# Editing a nanobody against a bacterial mechanosensitive channel protein

A surface that mixes acidic and hydrophobic side chains poses two chemical problems. Its carboxylates need polar partners to replace the water they lose on binding, while its aromatic and aliphatic groups need close packing. A nanobody faced such a site on a bacterial protein of the mechanosensitive ion channel family. All structures and outcomes described here were predicted by a model, not observed in experiments.

Target sequence: MNPKYGHEVAQAMEDRTEQRDAVIRKAVEETLHPAKIREVRVRESEDHYGDPIYRVDIVLGRDDEKLDTQKAINLWDAVMESLEREGFEVRFPIFTFMTPSEAENEAA

Starting nanobody: DVQLQASGGGSVQAGGSLRLSCVASQNVSSMKLLGWYRQVPGSQRERVALIISGLINYAGSVEGRFTISRDNAKNSIYLQMNNLKPEDSAVYYCRAFRIRDYWGQGTQVTVSS

Predicted starting complex, target first:
Amino acid sequence: MNPKYGHEVAQAMEDRTEQRDAVIRKAVEETLHPAKIREVRVRESEDHYGDPIYRVDIVLGRDDEKLDTQKAINLWDAVMESLEREGFEVRFPIFTFMTPSEAENEAA
Amino acid sequence: DVQLQASGGGSVQAGGSLRLSCVASQNVSSMKLLGWYRQVPGSQRERVALIISGLINYAGSVEGRFTISRDNAKNSIYLQMNNLKPEDSAVYYCRAFRIRDYWGQGTQVTVSS
Repeated sequence: MNPKYGHEVAQAMEDRTEQRDAVIRKAVEETLHPAKIREVRVRESEDHYGDPIYRVDIVLGRDDEKLDTQKAINLWDAVMESLEREGFEVRFPIFTFMTPSEAENEAA
Repeated sequence: DVQLQASGGGSVQAGGSLRLSCVASQNVSSMKLLGWYRQVPGSQRERVALIISGLINYAGSVEGRFTISRDNAKNSIYLQMNNLKPEDSAVYYCRAFRIRDYWGQGTQVTVSS
């Protein structure tokens, strides 16, 4: 592979991944409003069958942030529909909620 | 490759009941998401009921009137619809997801006032 050509392909793939993650973040923020979201982290992963999934870590804005569990149930449809609408691969999302303190301790 | 065959739709008077069935060509027990959606012409498809990661969720407009269930032995998903209202009139689609979406072709429900 030509190094210049390979760099351009790698950058385009990174840009598309960032666009995908922004779509997921927007869907999470809109679904959970008015709860404050500090960060949404997306990783590609597999379940125990080897099926592709997205692991979606949602860092709340504060350690005492209140989360409406009825709204959280809507996350699956909101994320999956947004990915489909924006032309990204739809994978089953696995959501993990954490406080800022939990996220800082887990980062090690 | 999963095929879903929906049936059980029809015409009914308000206050009546219908039971929708959806037969899958593969085990429904392996699906991460099973559900029923409905669509009225000119509107987006809306969620009616889901079984997702072992949890059951209903749209607020149908809670208490509709019941989703599954029978793994028959590879089937059901929607029991009680106390039907004219606003429940729509094409109802079953859905299953494991690594991609599978949708049934729909079954029409028409509720007369």

Numbering is sequential along each chain and follows no antibody scheme. Initially, binder Lys32 in the first binding loop (CDR1) paired with target Asp47 and Asp51, while framework Arg47 and CDR3 Arg95 paired with target Asp77. Binder Ile52 in CDR2 and Phe97 in CDR3 covered a patch including target Trp76, Met80 and Phe92. Each mutant was compared with its parent sequence, the best design up to that point.

## Lys32 to Trp and Asp101 to Asn

This mutant scored far below the starting sequence. The model could not place it reliably, so its contacts were unknown. Losing the Lys32 salt bridges probably outweighed any relief of the repulsion between CDR3 Asp101 and target Glu84. Neither edit was kept.

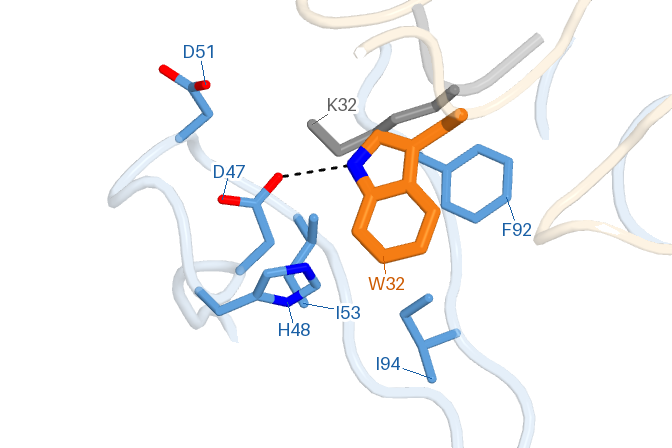
Binder Lys32 to Trp, with the old side chain gray, the new one orange, and target residues including Asp47, Asp51 and Phe92 blue. In every panel, a dashed line is a polar contact in that particular model; only those that persist from model to model count as bonds in the text.

## Ser30 to Arg and Ile52 to Thr

Together these edits were predicted to strengthen binding, and both entered the parent sequence. In CDR1, Ser30 had lacked a stable partner, whereas arginine lay against target Tyr49 and formed a salt bridge with Asp51. The smaller Thr52 retained target Trp76 but lost Phe92, and binder Leu33 left target Met80. The added charge pair plausibly repaid the lost packing.

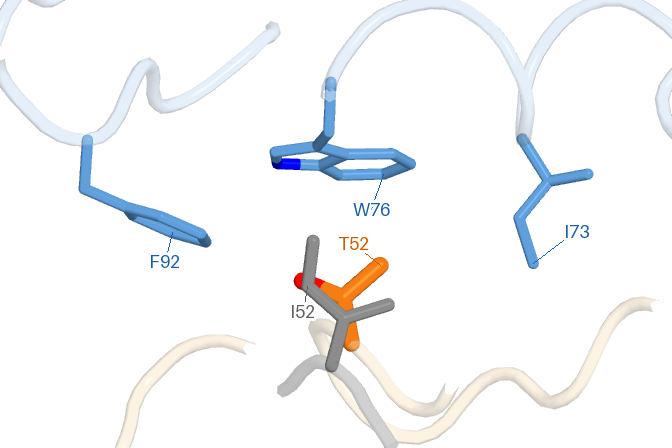
Binder Ile52 to Thr beside target Ile73, Trp76 and Phe92.

## Arg95 to Tyr and Ile99 to Tyr

The two CDR3 tyrosines were expected to hurt and were discarded. Neutral Tyr95 could not replace the salt bridge to target Asp77, which also lost its hydrogen bond from framework Tyr37. Tyr99 kept isoleucine's contact with target Pro52 but not Asp51. Depriving a carboxylate of partners was a likely cost.

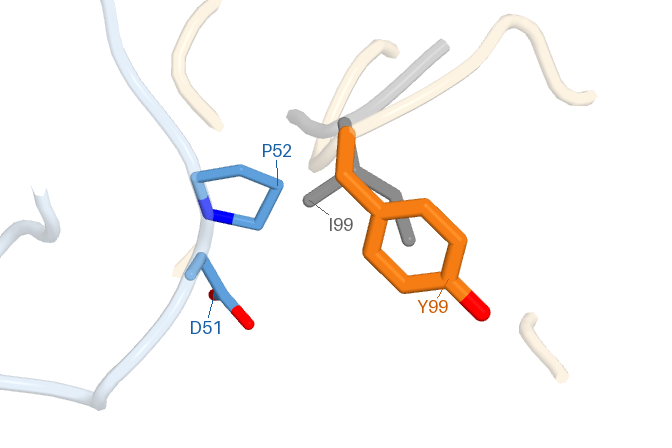
Binder Ile99 to Tyr beside target Asp51 and Pro52.

## Thr52 to Leu, Ser53 to Arg and Ile99 to Arg

This combination scored below the parent sequence, which was retained. In CDR2, Leu52 regained target Phe92, and Arg53 packed against target Phe92 and Ile94. Arg99 formed a salt bridge with target Asp51, but binder Arg30 lost its own, suggesting that the arginines competed for one carboxylate.

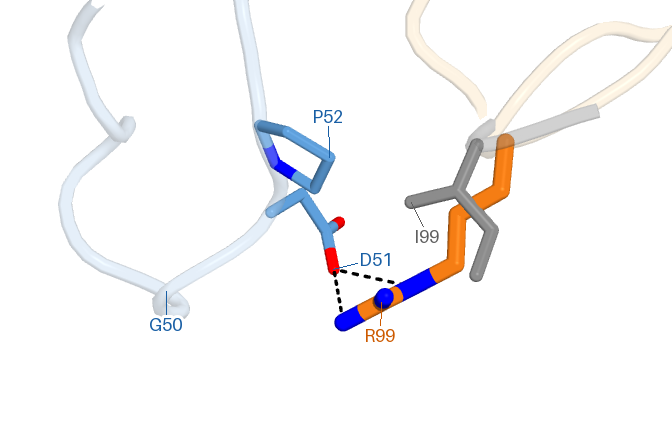
Binder Ile99 to Arg near target Gly50, Asp51 and Pro52.

## Arg30 to Ser and Phe97 to Ile

These edits were predicted to destabilize the complex greatly and were dropped. Ser30 still touched target Tyr49 but offered Asp51 no charge. Phe97 had spanned target Met80, Val90, Arg91 and Phe92, of which isoleucine reached only the last. New backbone hydrogen bonds elsewhere apparently could not compensate for a salt bridge and a broad aromatic surface.

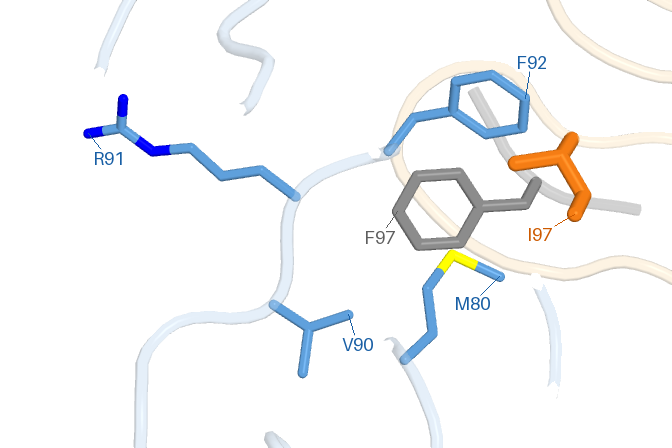
Binder Phe97 to Ile with target Met80, Val90, Arg91 and Phe92.

## Leu55 to Ala and Ile99 to Ser

Shortening both side chains was predicted to weaken binding sharply, so the parent sequence stood. Neither residue at CDR2 position 55 made a persistent contact. Ile99 had rested on target Asp51 and Pro52, while serine merely grazed Val90. Lost nonpolar packing was the more visible explanation, although Ala55 might have altered its loop.

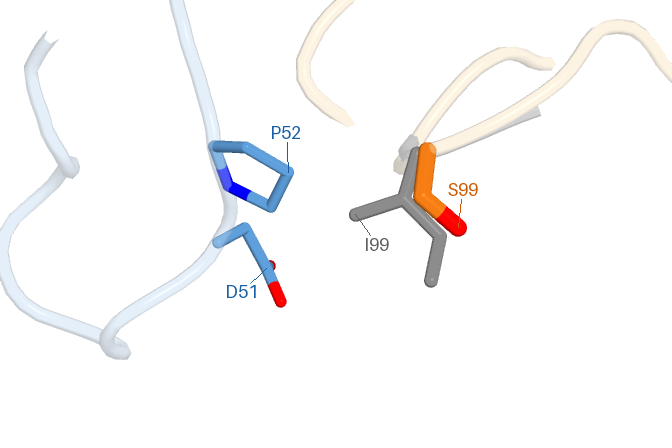
Binder Ile99 to Ser beside target Asp51 and Pro52.

## Lys32 to Gly and Thr52 to Tyr

The resulting mutant scored far below the parent sequence and was set aside. No dependable binding geometry emerged. Glycine removed a side chain that had paired with target Asp47 and Asp51 and lain against Ile53 and Phe92. Tyrosine may also have been too large for threonine's place beside target Trp76.

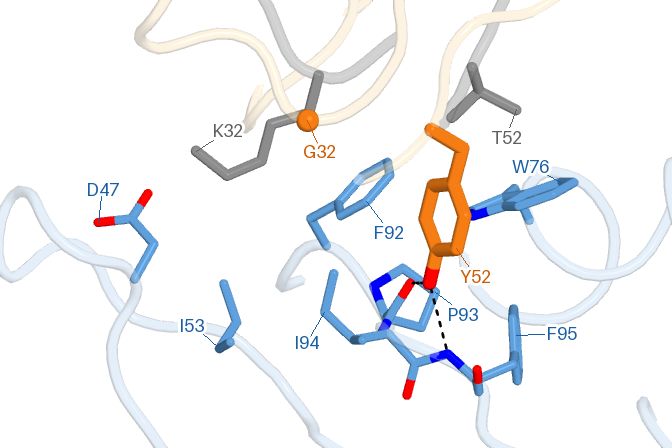
Binder Lys32 to Gly and Thr52 to Tyr near target Asp47, Trp76 and Phe92.

## Leu33 to Tyr, Ser53 to Thr and Phe97 to Tyr

These edits were predicted to diminish binding, and none was kept. In CDR1, Tyr33 added target Trp76 to leucine's contact with Phe92, while Thr53 only brushed target Ile94. Tyr97 held target Met80 and Phe92 but lost Val90 and Arg91. The added ring hydroxyls may have suited this largely nonpolar patch poorly.

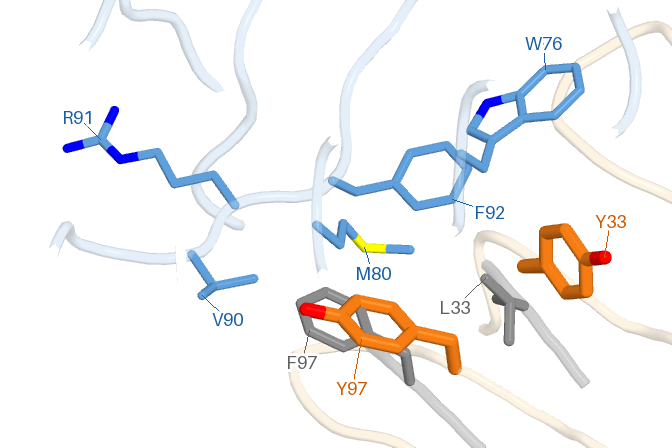
Binder Leu33 to Tyr and Phe97 to Tyr near target Trp76, Met80 and Phe92.

## Arg30 to Phe, Leu33 to Ala and Arg98 to Lys

This set was expected to hurt, leaving the parent sequence unchanged. Phe30 lost arginine's hold on target Tyr49 and Asp51, and Ala33 touched target Trp76 instead of Phe92. In CDR3, Lys98 preserved the salt bridge to target Asp51 without arginine's packing. Extra contacts around target Trp76 seemingly did not offset these losses.

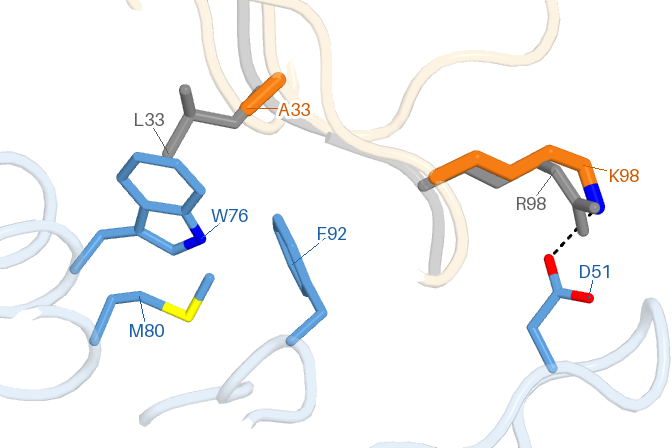
Binder Leu33 to Ala and Arg98 to Lys with target Asp51, Trp76 and Phe92.

## Lys32 to His, Ser53 to Gln and Ile99 to Val

The three edits were predicted to boost binding and were all carried forward. His32 exchanged lysine's salt bridges for a hydrogen bond to target Asp47 while staying against Phe92. Serine had scarcely reached the target, but the longer Gln53 packed against target Trp76 and Ile94 and hydrogen-bonded to Trp76 and the Phe95 backbone. Val99 kept target Asp51 but lost Pro52. Glutamine's amide, which can both donate and accept hydrogen bonds, offered a plausible benefit, although no edit was tested alone.

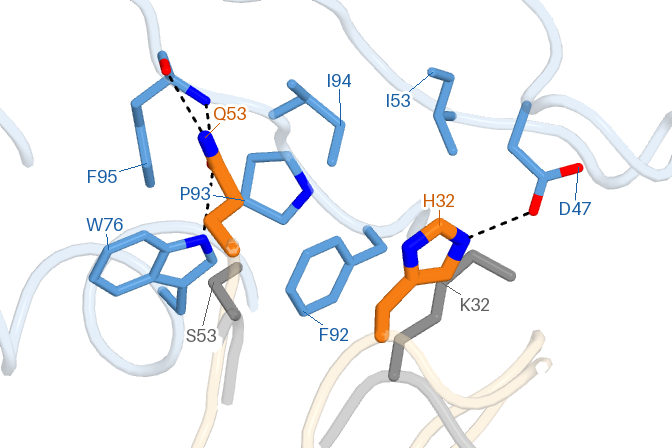
Binder Lys32 to His and Ser53 to Gln near target Asp47, Trp76, Phe92 and Phe95.

## Leu33 to Phe, Thr52 to Ser and Tyr58 to Asn

This mutant scored far below the new parent sequence and was discarded. Phe33 reached target Trp76 as well as Phe92, and Ser52 gained a hydrogen bond to that tryptophan. CDR2 Asn58 lost a faint contact with target Gln70, and binder Arg47 left target Ile73. These modest changes did not explain so large a decline.

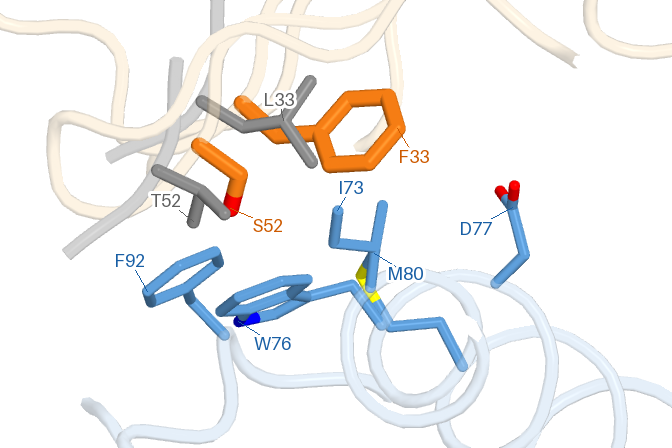
Binder Leu33 to Phe and Thr52 to Ser near target Ile73, Trp76 and Phe92.

## Gln53 to Ala and Asn57 to Tyr

This CDR2 pair was predicted to weaken binding and was not retained. Alanine lost glutamine's hydrogen bonds to target Trp76 and Phe95 and most of its packing. Tyr57 lay against target Ile73 as asparagine had, making the missing glutamine the likelier cause.

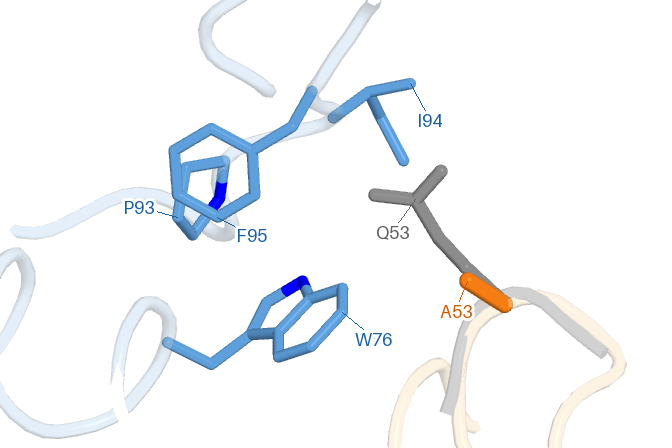
Binder Gln53 to Ala beside target Trp76, Ile94 and Phe95.

## Ser29 to Glu and Thr52 to Val

These edits were predicted to stabilize the complex, and the mutant became the parent sequence. In CDR1, Glu29 only skimmed target Tyr49, as serine had. Val52 kept target Trp76 and added Phe92, while binder Arg98 gained packing against target Asp51. Valine resembles threonine with a methyl in place of the hydroxyl, which probably suited the two aromatic neighbors, though Glu29 may also have contributed.

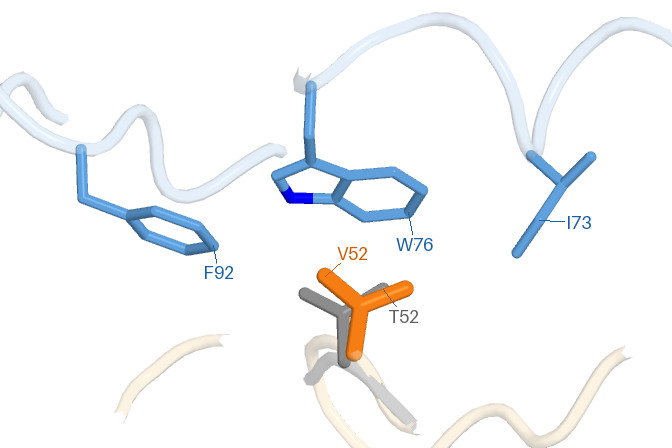
Binder Thr52 to Val beside target Ile73, Trp76 and Phe92.

## Glu29 to Ser, Leu55 to Ser and Val99 to Arg

Binding was predicted to diminish with these edits, and they were dropped. Position 29 remained peripheral. Leu55, which by now rested on target Trp76, lost that contact as serine. Arg99 added target Pro52 and a salt bridge to Asp51, but that acid already had binder Arg30 and Arg98 as partners, so another charge may have offered little.

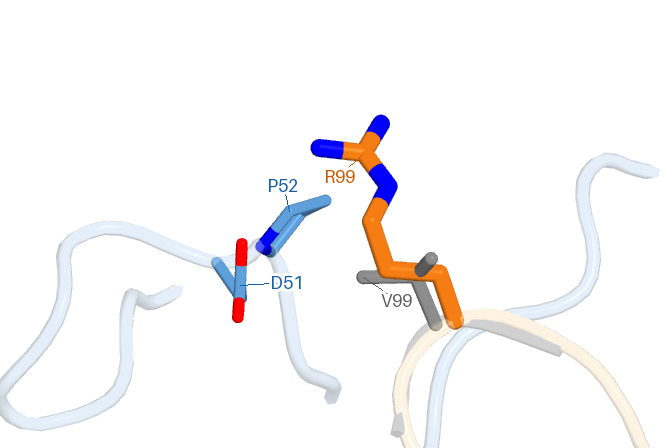
Binder Val99 to Arg beside target Asp51 and Pro52.

## Arg30 to Tyr and Arg95 to Tyr

With both arginines replaced, the mutant scored below the parent sequence and was set aside. Tyr30 packed against target His48 and Tyr49 but lost the salt bridge to Asp51. Tyr95 again left target Asp77 without finding another partner. Aromatic surface appeared to be a poor substitute for these charge pairs.

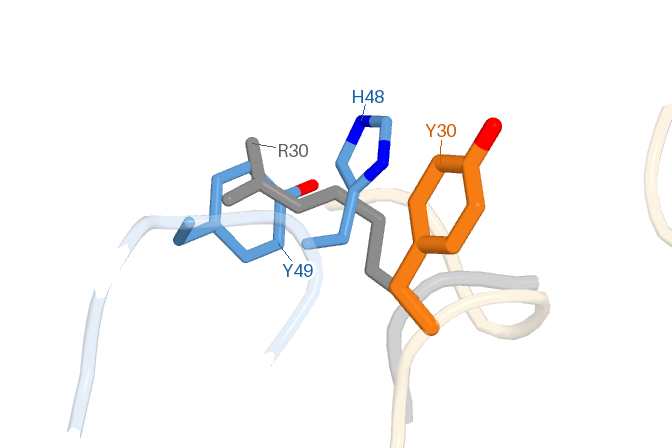
Binder Arg30 to Tyr near target His48 and Tyr49, with the old binder superimposed on the new pose.

## His32 to Asn and Val52 to Gln

The two amides were expected to hurt severely, and neither was kept. The model found no trustworthy arrangement of the complex. Asparagine may have failed to reproduce histidine's fit against target Asp47 and Phe92, while glutamine put a longer, polar group where valine had met target Trp76 and Phe92.

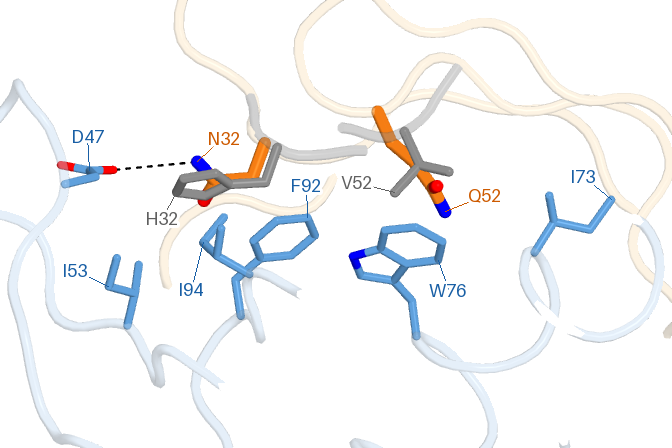
Binder His32 to Asn and Val52 to Gln near target Asp47, Trp76 and Phe92.

## Leu50 to Gly and Asn57 to Lys

These CDR2 edits were predicted to destabilize the complex markedly, so the parent sequence stood. Both original residues had touched target Ile73. Lys57 still did, but Gly50 did not. Glycine may have left a cavity or loosened the backbone, outweighing a restored hydrogen bond between binder Tyr37 and target Asp77.

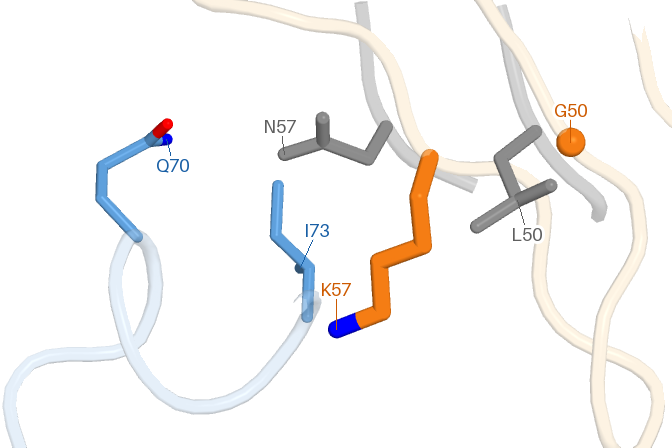
Binder Leu50 to Gly and Asn57 to Lys beside target Gln70 and Ile73.

## His32 to Tyr, Leu33 to Val and Val52 to Ile

This mutant scored far below the parent sequence and was discarded. Tyr32 kept the hydrogen bond to target Asp47 but no longer packed against it. Val33 added target Trp76, and Ile52 traded target Phe92 for Ile73. Hydrogen bonds from binder Gln53 to target Trp76 and binder Arg47 to target Asn74 disappeared, suggesting that the altered shapes disturbed other parts of the interface.

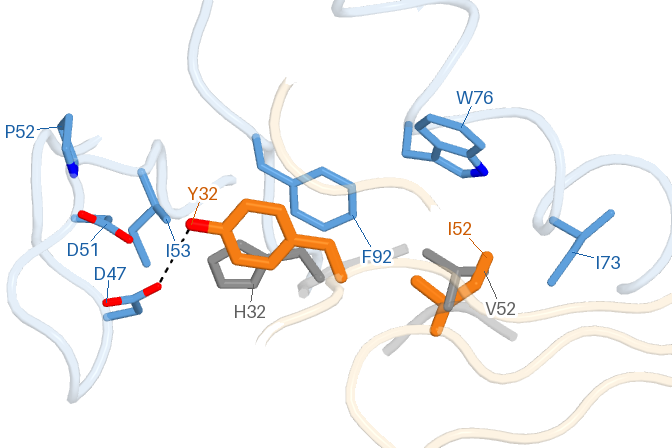
Binder His32 to Tyr and Val52 to Ile near target Asp47, Ile73, Trp76 and Phe92.

## The accumulated edits

The best design combined Ser29 to Glu, Ser30 to Arg, Lys32 to His, Ile52 to Val, Ser53 to Gln and Ile99 to Val. It scored far above the starting nanobody, and its interface was predicted with confidence.

Final nanobody: DVQLQASGGGSVQAGGSLRLSCVASQNVERMHLLGWYRQVPGSQRERVALIVQGLINYAGSVEGRFTISRDNAKNSIYLQMNNLKPEDSAVYYCRAFRVRDYWGQGTQVTVSS

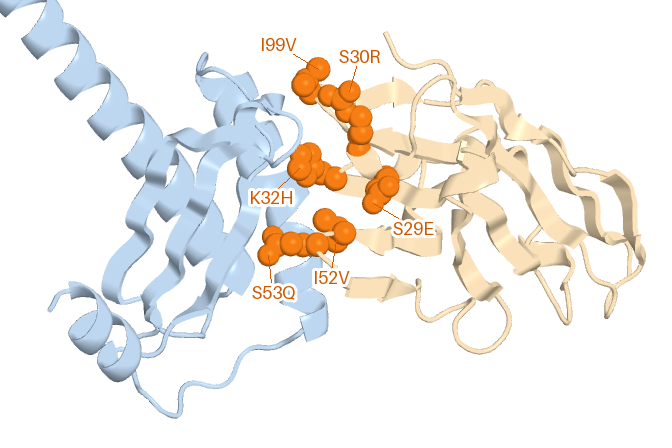
The final complex, with the target pale blue, the binder pale orange and side chains that differ from the start as orange spheres.

At the target's acidic residues, the predictions favored binder Arg30 and Arg98 for target Asp51, binder Arg95 for target Asp77, and binder His32 for target Asp47. Across the hydrophobic surface, they favored a compact Val52 against target Trp76 and Phe92, the Phe97 ring against target Met80 and Phe92, and leucines at binder positions 33, 50 and 55. Binder position 53 suited a glutamine long enough to hydrogen-bond to the target backbone, and position 99 a branched nonpolar residue such as valine.

Because edits always came in groups, these preferences remain inferences. The predictions argued against replacing the arginines at binder positions 30 and 95 with neutral residues, stripping away nonpolar packing, adding aromatic bulk at 33, or placing arginine, tyrosine or serine at 99. Position 32 called for particular caution, since every mutant with neither lysine nor histidine there scored far below its parent sequence.